# Mutating a nanobody against a Tenacibaculum maritimum protein

The target is a DUF6881 domain-containing protein from Tenacibaculum maritimum.

Target sequence: MNYYKAKWLTATKEDPFRMIFEIGSDRFETRKIEFFERGLYGYAYNELEFNGTGLGTVPVPPIKEINESPEFEVEEITKSEFEFLWTLLIKNNTPNATEEDNS

Starting nanobody, numbered sequentially along the chain: QVQLVESGGGLVQAGGSLRLSCAASGFISSIGIMGWYRQAPGKEREFVAAITIRSGTTYYADSVKGRFTISRDNAKNTVYLQMNSLKPEDTAVYYCAVGIFRSRYSGGDYPYWGQGTQVTVSS

Computed backbone of the complex, before any changes:
């Protein structure tokens, strides 16, 4: 698994201005958090979607290619950086997938 | 805004070959990806292969690796899918698509899809 954060430099008010995502060896997204204005966020994993955030349906290009566009700035992050935000925002607010739903 | 026209589908015997083409018109983002998806009757659409616009990096589904080759004409917005060693399970409607790393939800038009072309592989 590889982990990235991105800024969407040309985002409109309806777009996320920042996102973090996990990709598999096939370069498809497996988990994602998107950040919107005023502290709002969405997330996705498997077939679950929250606040309109979904996993991409195309492979994520090499980061160097994405960074040649004026639209985005993308950099690699550690698994620990990703898991910290995932746990803070998703796991603490949603039931464990292996336990009963308690949200 | 982007129009996609597929061609090259048809009926072929198992072990045979086909070459699909997809001509794109309109503006495509430099971080765009062109590719092929397929849908067999009663199944969900599945990824087949893709190629990046800028560098020509290719991606393949495991089920087609070694049999299918995606390529792009750099002077044209045209992608090709060379399909060799075809099997009956490759029978599907093949769709050309153009996607992007992240598309705008409220005003974005990505992904763009073609009309599809039928590929039928007889045993």
């Amino acid at each position: 698994m590889n982990y990235y954060k991105a800024k969407w430099l040309t985002a409109t008010k309806e777009d996320p201005f920042r996102m973090i995502f996990e990709i598999g060896s096939d370069r498809f997204e497996t988990r994602k958090i998107e950040f919107f204005e005023r502290g709002l966020y969405g997330y996705a994993y498997n077939e679950l979607e929250f606040n309109g955030t979904g996993l991409g349906t195309v492979p994520v290009p090499p980061i160097k290619e994405i960074n040649e566009s004026p639209e985005f700035e993308v950099e690699e992050i550690t698994k620990s950086e990703f898991e910290f935000l995932w746990t803070l925002l998703i796991k603490n607010n949603t039931p464990n997938a292996t336990e009963e739903d308690n949200s | 805004q982007v129009q996609l026209v597929e061609s090259g589908g048809g009926l072929v015997q198992a072990g045979g070959s086909l070459r699909l083409s997809c001509a794109a018109s309109g503006f495509i983002s430099s971080i765009g990806i062109m590719g092929w998806y397929r849908q067999a009757p009663g199944k969900e659409r599945e990824f087949v292969a893709a190629i990046t616009i800028r560098s020509g990096t290719t991606y393949y589904a495991d089920s087609v690796k070694g049999r299918f080759t995606i390529s792009r004409d750099n002077a044209k917005n045209t992608v090709y899918l060379q399909m060799n060693s075809l099997k009956p399970e490759d029978t599907a409607v093949y769709y050309c698509a153009v996607g992007i790393f992240r598309s705008r939800y409220s005003g974005g038009d990505y992904p763009y899809w073609g009309q599809g072309t039928q590929v039928t592989v007889s045993s």

All structures and binding outcomes here are computer predictions, not measurements.

## I33W/F101Y

Could I33W/F101Y cost the binder some of its predicted grip? Yes, it loosens sharply, and the starting design stays. In CDR1, I33 rests on the target's V58, P59 and P61; in CDR3, F101 sits among the target's F21, V60, I66 and F72. The mutant cannot be placed reliably. Added bulk or a buried hydroxyl may disturb these hydrophobic sites.

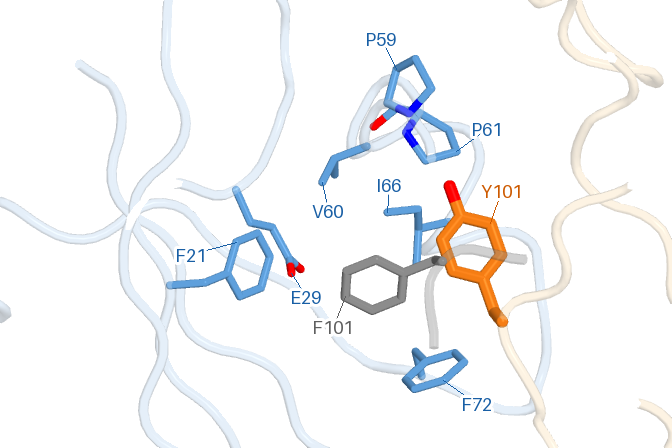
F101Y overlaid on the earlier pose near target F21, V60, I66 and F72, with the old side chain gray, the new one orange and target residues blue. These views use one predicted model apiece and draw its polar contacts as dashes; the text counts only contacts that most of the models share.

## I33Y

Is I33Y predicted to bind less well than the best design so far? Yes, much weaker binding is predicted. This mutation alone leaves no trustworthy pose, suggesting that the target's V58–P61 loop has too little room for an aromatic ring here. I33 stays.

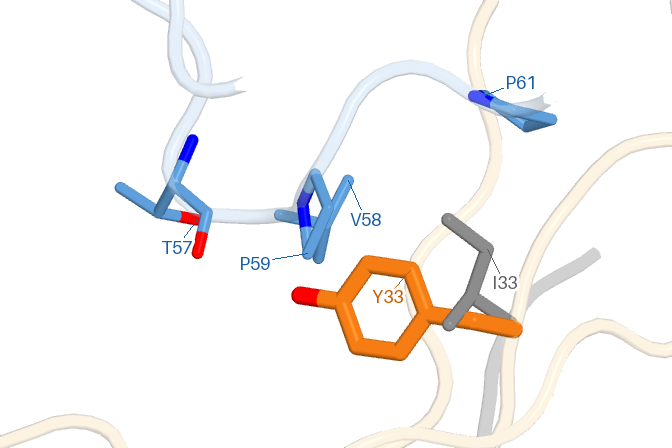
I33Y overlaid on the earlier pose beside target V58, P59 and P61.

## A97I

What is the expected affinity change for A97I? An increase, and the mutation is kept. At the base of CDR3, alanine makes no consistent contact, whereas isoleucine reaches the target's T57 and V58, plausibly filling a gap. Elsewhere, binder S29 gains a hydrogen bond to target E71, while binder R104 loses its hydrogen bonds to target T10.

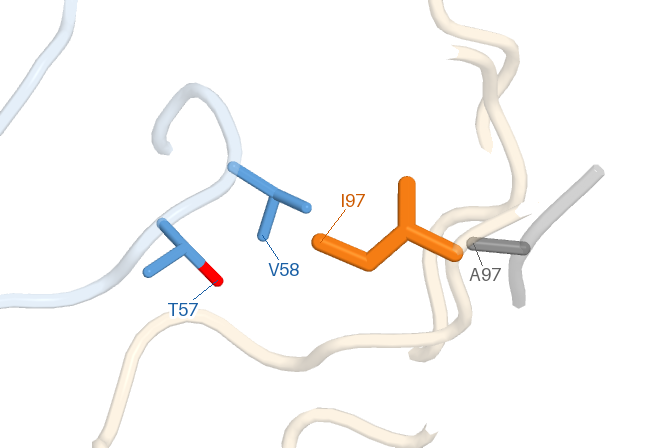
A97I beside target T57 and V58.

## R104T/P111L

Should R104T/P111L be considered a downgrade? Yes, a large one is predicted, and both mutations are dropped. In CDR3, R104 only grazes the target's W8 and G52, and P111 its T57. Such light contacts do not explain why the mutant has no reliable pose; the proline may help shape the loop.

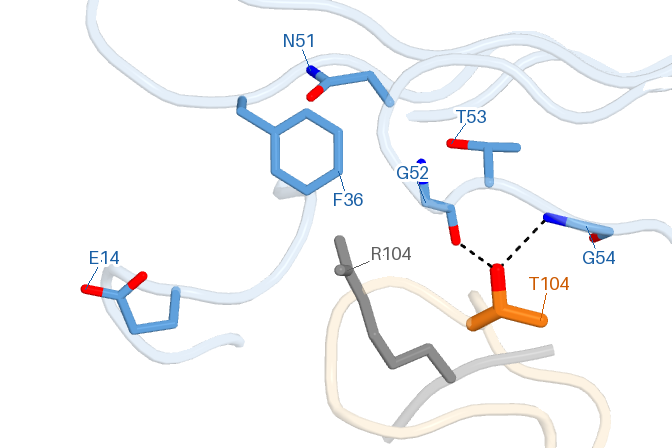
R104T near target E14, F36 and G52.

## I31V

Does I31V do anything to predicted binding? Not really, so I31 stays. The shorter valine preserves this CDR1 position's contacts with target I66 and F72, suggesting that either branched side chain serves. Binder S55 also gains a backbone hydrogen bond to target E65.

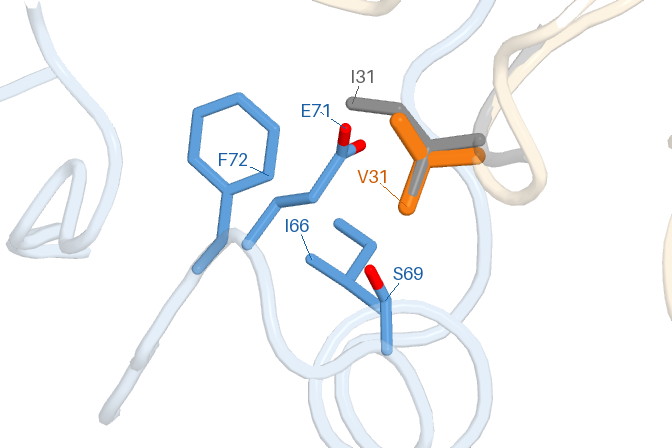
I31V beside target I66 and F72.

## S30M/I33L

Could S30M/I33L weaken the modelled grip? Yes, severely, and neither mutation is kept. Binder S30 only brushes target S69 and E71, while I33 lies against the V58–P61 loop. No convincing pose remains. Leucine matches isoleucine in size but branches differently, so shape may matter, though methionine could also be responsible.

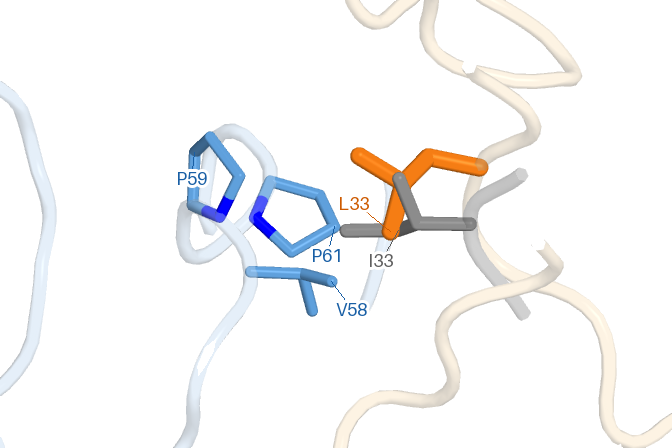
I33L beside target V58, P59 and P61.

## S30N/T57R

Is weaker binding expected from S30N/T57R? No, comparable binding is predicted, and the best design so far stands. N30 finds no regular partner. In CDR2, R57 replaces threonine's hydrogen bond to target E65 with a salt bridge and leans on target P62. Binder F101 also reaches target M19, but the hydrogen bonds from binder S29 to E71 and binder T52 to E65 disappear. Gains and losses may cancel.

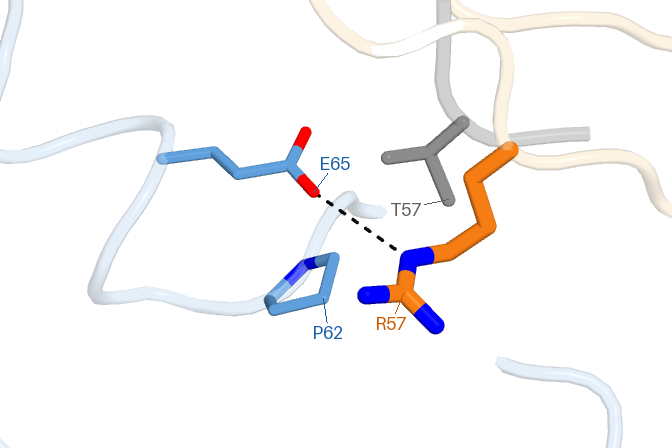
T57R beside target P62 and E65.

## S29K/P111I

How is affinity expected to change with S29K/P111I? It falls steeply, and the mutant is set aside. Before the mutations, binder S29 hydrogen-bonds to target E71 and P111 skims target T57; afterward, the pose is uncertain. Both mutants that replace P111 fare badly, hinting at a structural role, although neither isolates it.

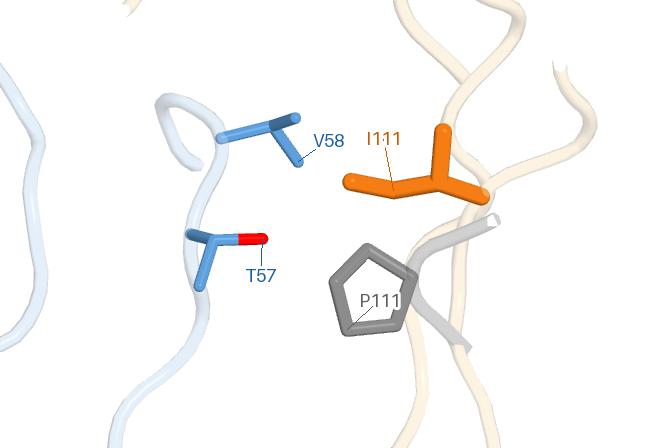
P111I near target T57 and V58.

## F101K/S106E

Is F101K/S106E a predicted downgrade? Yes, a major one, with no dependable pose, so neither mutation is retained. Lysine brings a charge to the hydrophobic patch around target F21 and F72. Glutamate replaces a CDR3 serine that hydrogen-bonds to target D15, potentially setting acid against acid. Either could account for the loss.

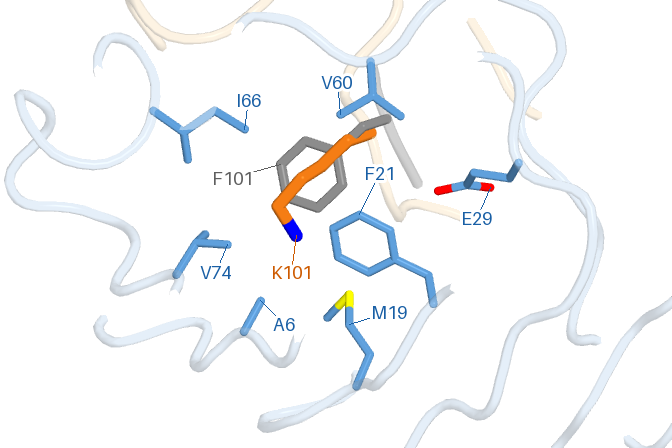
F101K among target M19, F21, V60 and I66.

## G99I/F101G

Does G99I/F101G affect computed binding at all? Yes, it weakens it greatly, and the mutant, which cannot be positioned with confidence, is discarded. G101 removes the ring that fills the target's hydrophobic patch. I99 adds bulk where the binder's glycine just meets target V58, and may crowd or reshape CDR3.

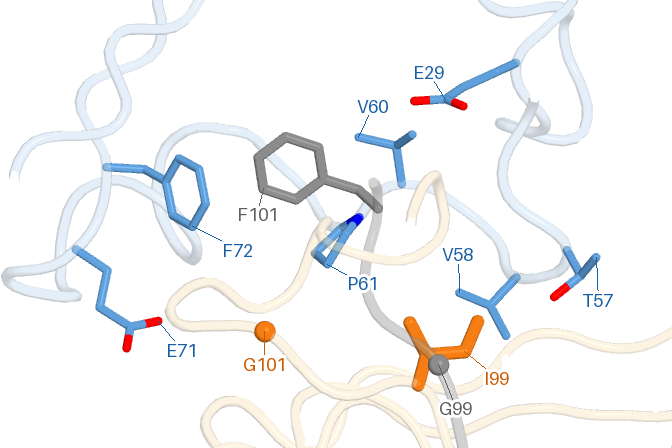
F101G and G99I overlaid on the earlier pose near target V58, V60 and F72.

## S55G/S103G

Could S55G/S103G loosen the predicted grip? No, the grip tightens, and both mutations join A97I. In CDR2, G55 hydrogen-bonds to target E65 through its backbone, replacing serine's side-chain contacts. In CDR3, position 103 stays at the fringe of target K32 and G54. Binder T57 now meets target P62, and binder Y59 hydrogen-bonds to the backbone of target V60. Glycine may let the loops settle closer, but the two mutations' contributions cannot be separated.

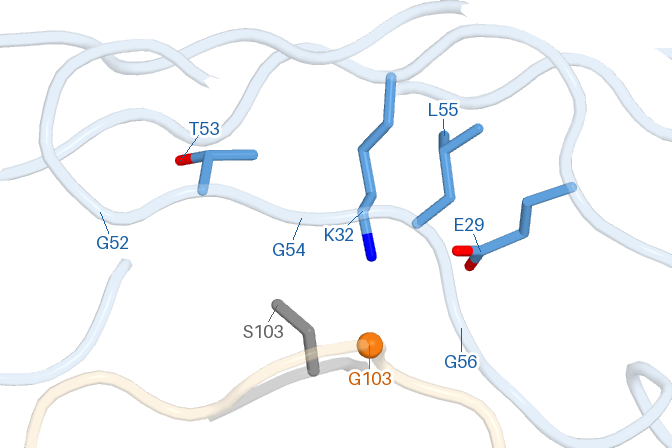
S103G near target K32, G54 and L55.

## I97F/G99H

Is I97F/G99H expected to bind less well? Yes, far poorer binding is predicted, so I97 and G99 remain. Both lie close to target V58, touching it only lightly in this design. With two rings in their place, no credible pose emerges. The gap that admits isoleucine may be too narrow for so much bulk.

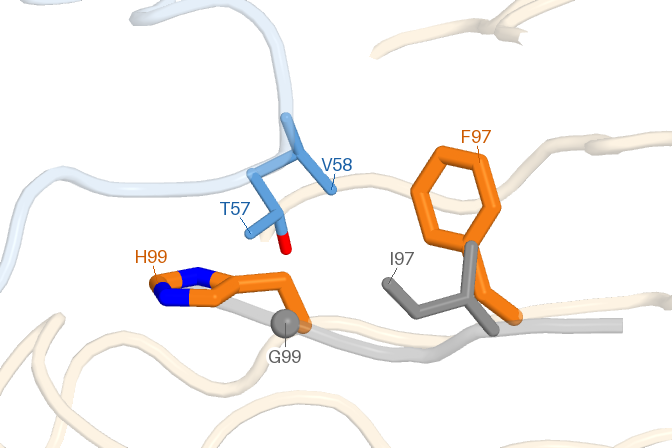
I97F and G99H beside target T57 and V58.

## R54K/F101Q

What affinity change is expected for R54K/F101Q? A decrease, and the mutant is not kept. In CDR2, K54 still touches target E68 but loses arginine's salt bridge. Polar Q101 makes only glancing contacts with target F21, E29, V60 and P61, giving up I66 and F72. Both losses could contribute.

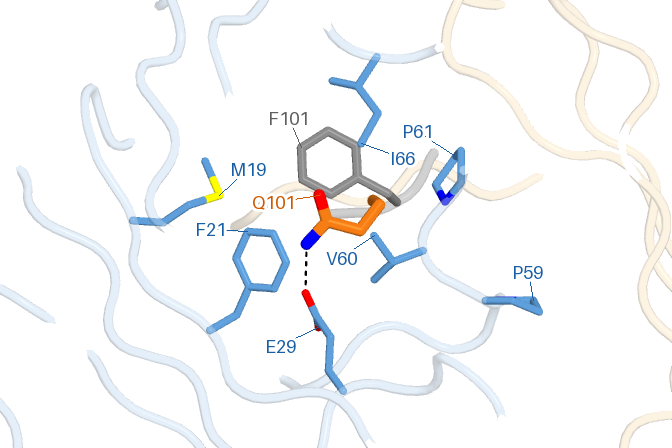
F101Q near target F21, V60, P61 and I66.

## I33A/G55S

Should I33A/G55S count as a downgrade? Yes, it is predicted to be one, so I33 and G55 stay. A33 reaches target V58 but no longer P59 or P61, probably because it is too short. The restored S55 hydrogen-bonds to target E65 through both backbone and side chain, and binder R54 adds a backbone bond to it. However, binder T57 and Y59 lose their hydrogen bonds to target E65 and V60, respectively.

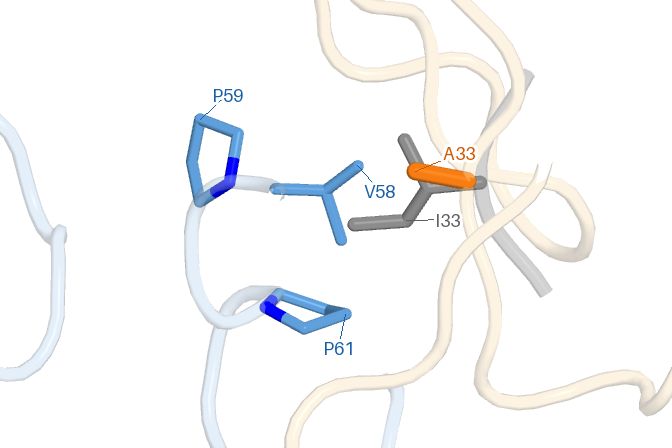
I33A beside target V58, P59 and P61.

## I31F/Y59E

Does I31F/Y59E make any difference to predicted binding? Yes, it weakens it drastically, leaving the pose unresolved, and neither mutation is adopted. Phenylalanine may be too large where I31 meets target F72. Glutamate removes the CDR2 tyrosine that lies against target R27 and P59 and hydrogen-bonds to the V60 backbone.

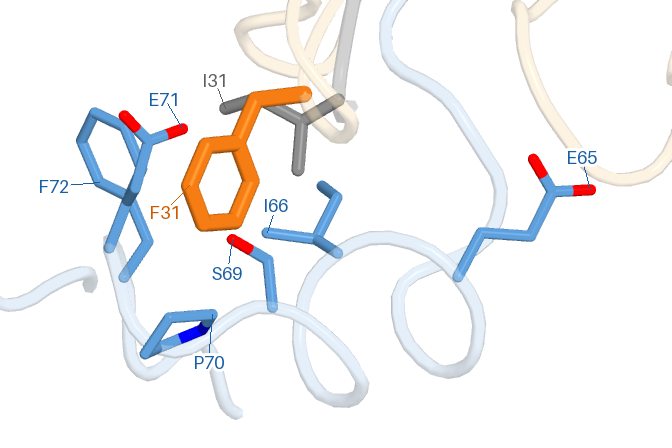
I31F overlaid on the earlier pose near target I66, E71 and F72.

## R102S/R104S

Could R102S/R104S cost the binder some of its modelled grip? No, the grip stays about the same, and the best design so far is unchanged. Binder R102 contacts target W8 and P16 and forms a salt bridge with E34; S102 touches target M19 instead. Position 104 is peripheral with either residue. Neither arginine appears essential, which points toward P111L in the earlier R104T/P111L loss.

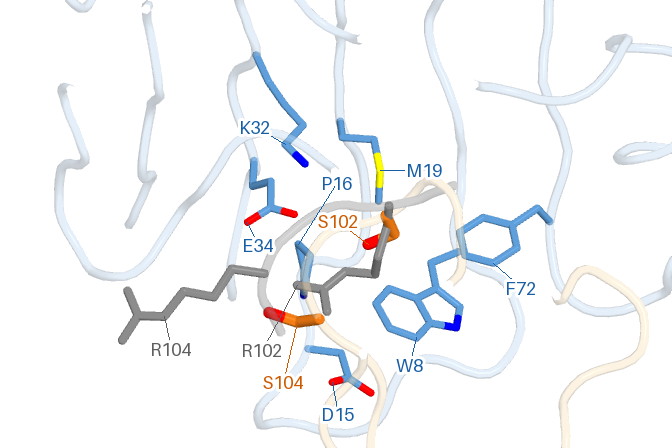
R102S and R104S near target W8, P16, M19 and E34.

## R102P/Y105R

Is poorer binding expected from R102P/Y105R? No, better binding is predicted, and both mutations are kept. P102 gives up the salt bridge with target E34 but nestles against target W8, M19 and F72, and may stiffen CDR3. R105 preserves tyrosine's contact with W8 and adds a salt bridge to target E71, which loses its hydrogen bond to binder S29. Binder A50 and F101 gain contacts with target P59 and V74, respectively. The improvement belongs to the pair.

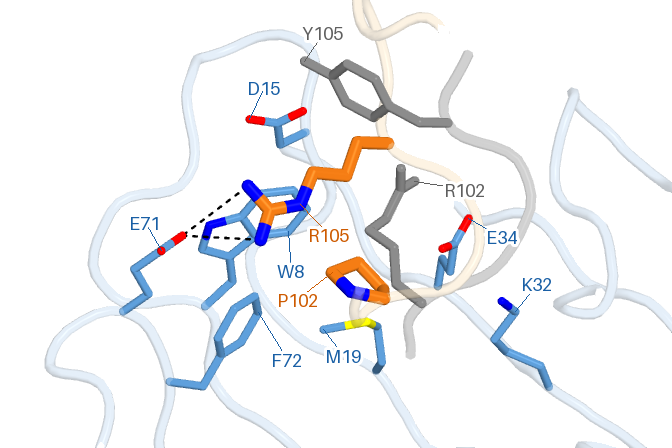
Y105R and R102P beside target W8, M19, E71 and F72.

## What the predictions favor

The best design overall carries S55G/A97I/R102P/S103G/Y105R. It is predicted to bind far better than the starting nanobody, with moderate confidence in the modelled interface.

Final sequence: QVQLVESGGGLVQAGGSLRLSCAASGFISSIGIMGWYRQAPGKEREFVAAITIRGGTTYYADSVKGRFTISRDNAKNTVYLQMNSLKPEDTAVYYCIVGIFPGRRSGGDYPYWGQGTQVTVSS

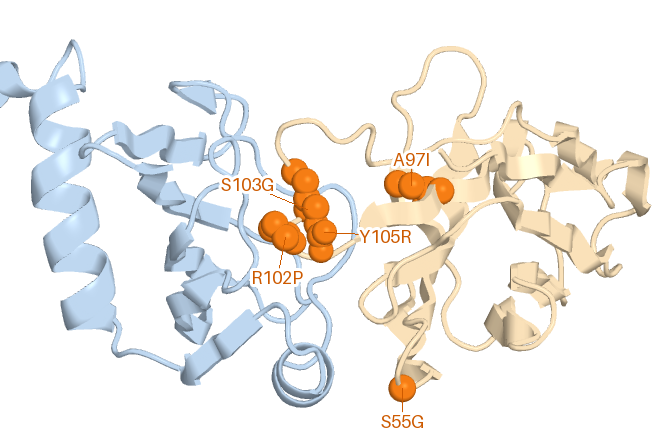
The final complex, with the target pale blue, the binder pale orange and side chains that differ from the start as orange spheres.

The predictions favor a hydrophobic center. Binder F101 covers target F21, V60, I66, F72 and V74, with P102 beside it on W8 and M19, and isoleucine or valine at binder position 31 on F72. Every mutant replacing F101 fares worse, though each carries a second mutation.

Along the target's T57–P62 loop, they favor a close fit from binder I33 and I97, supported by Y59, A50 and the framework residues Y37 and F47. Around the edge, they favor hydrogen-bond donors and positive charges facing the target's glutamates: binder T52, T57 and the G55 backbone at E65, R54 at E68, and R105 at E71.

The clearest thing to avoid is an aromatic ring at binder position 33. Paired mutations also argue against other replacements of I33, added bulk at 99, an acid at 59 or 106, and the loss of F101 or P111.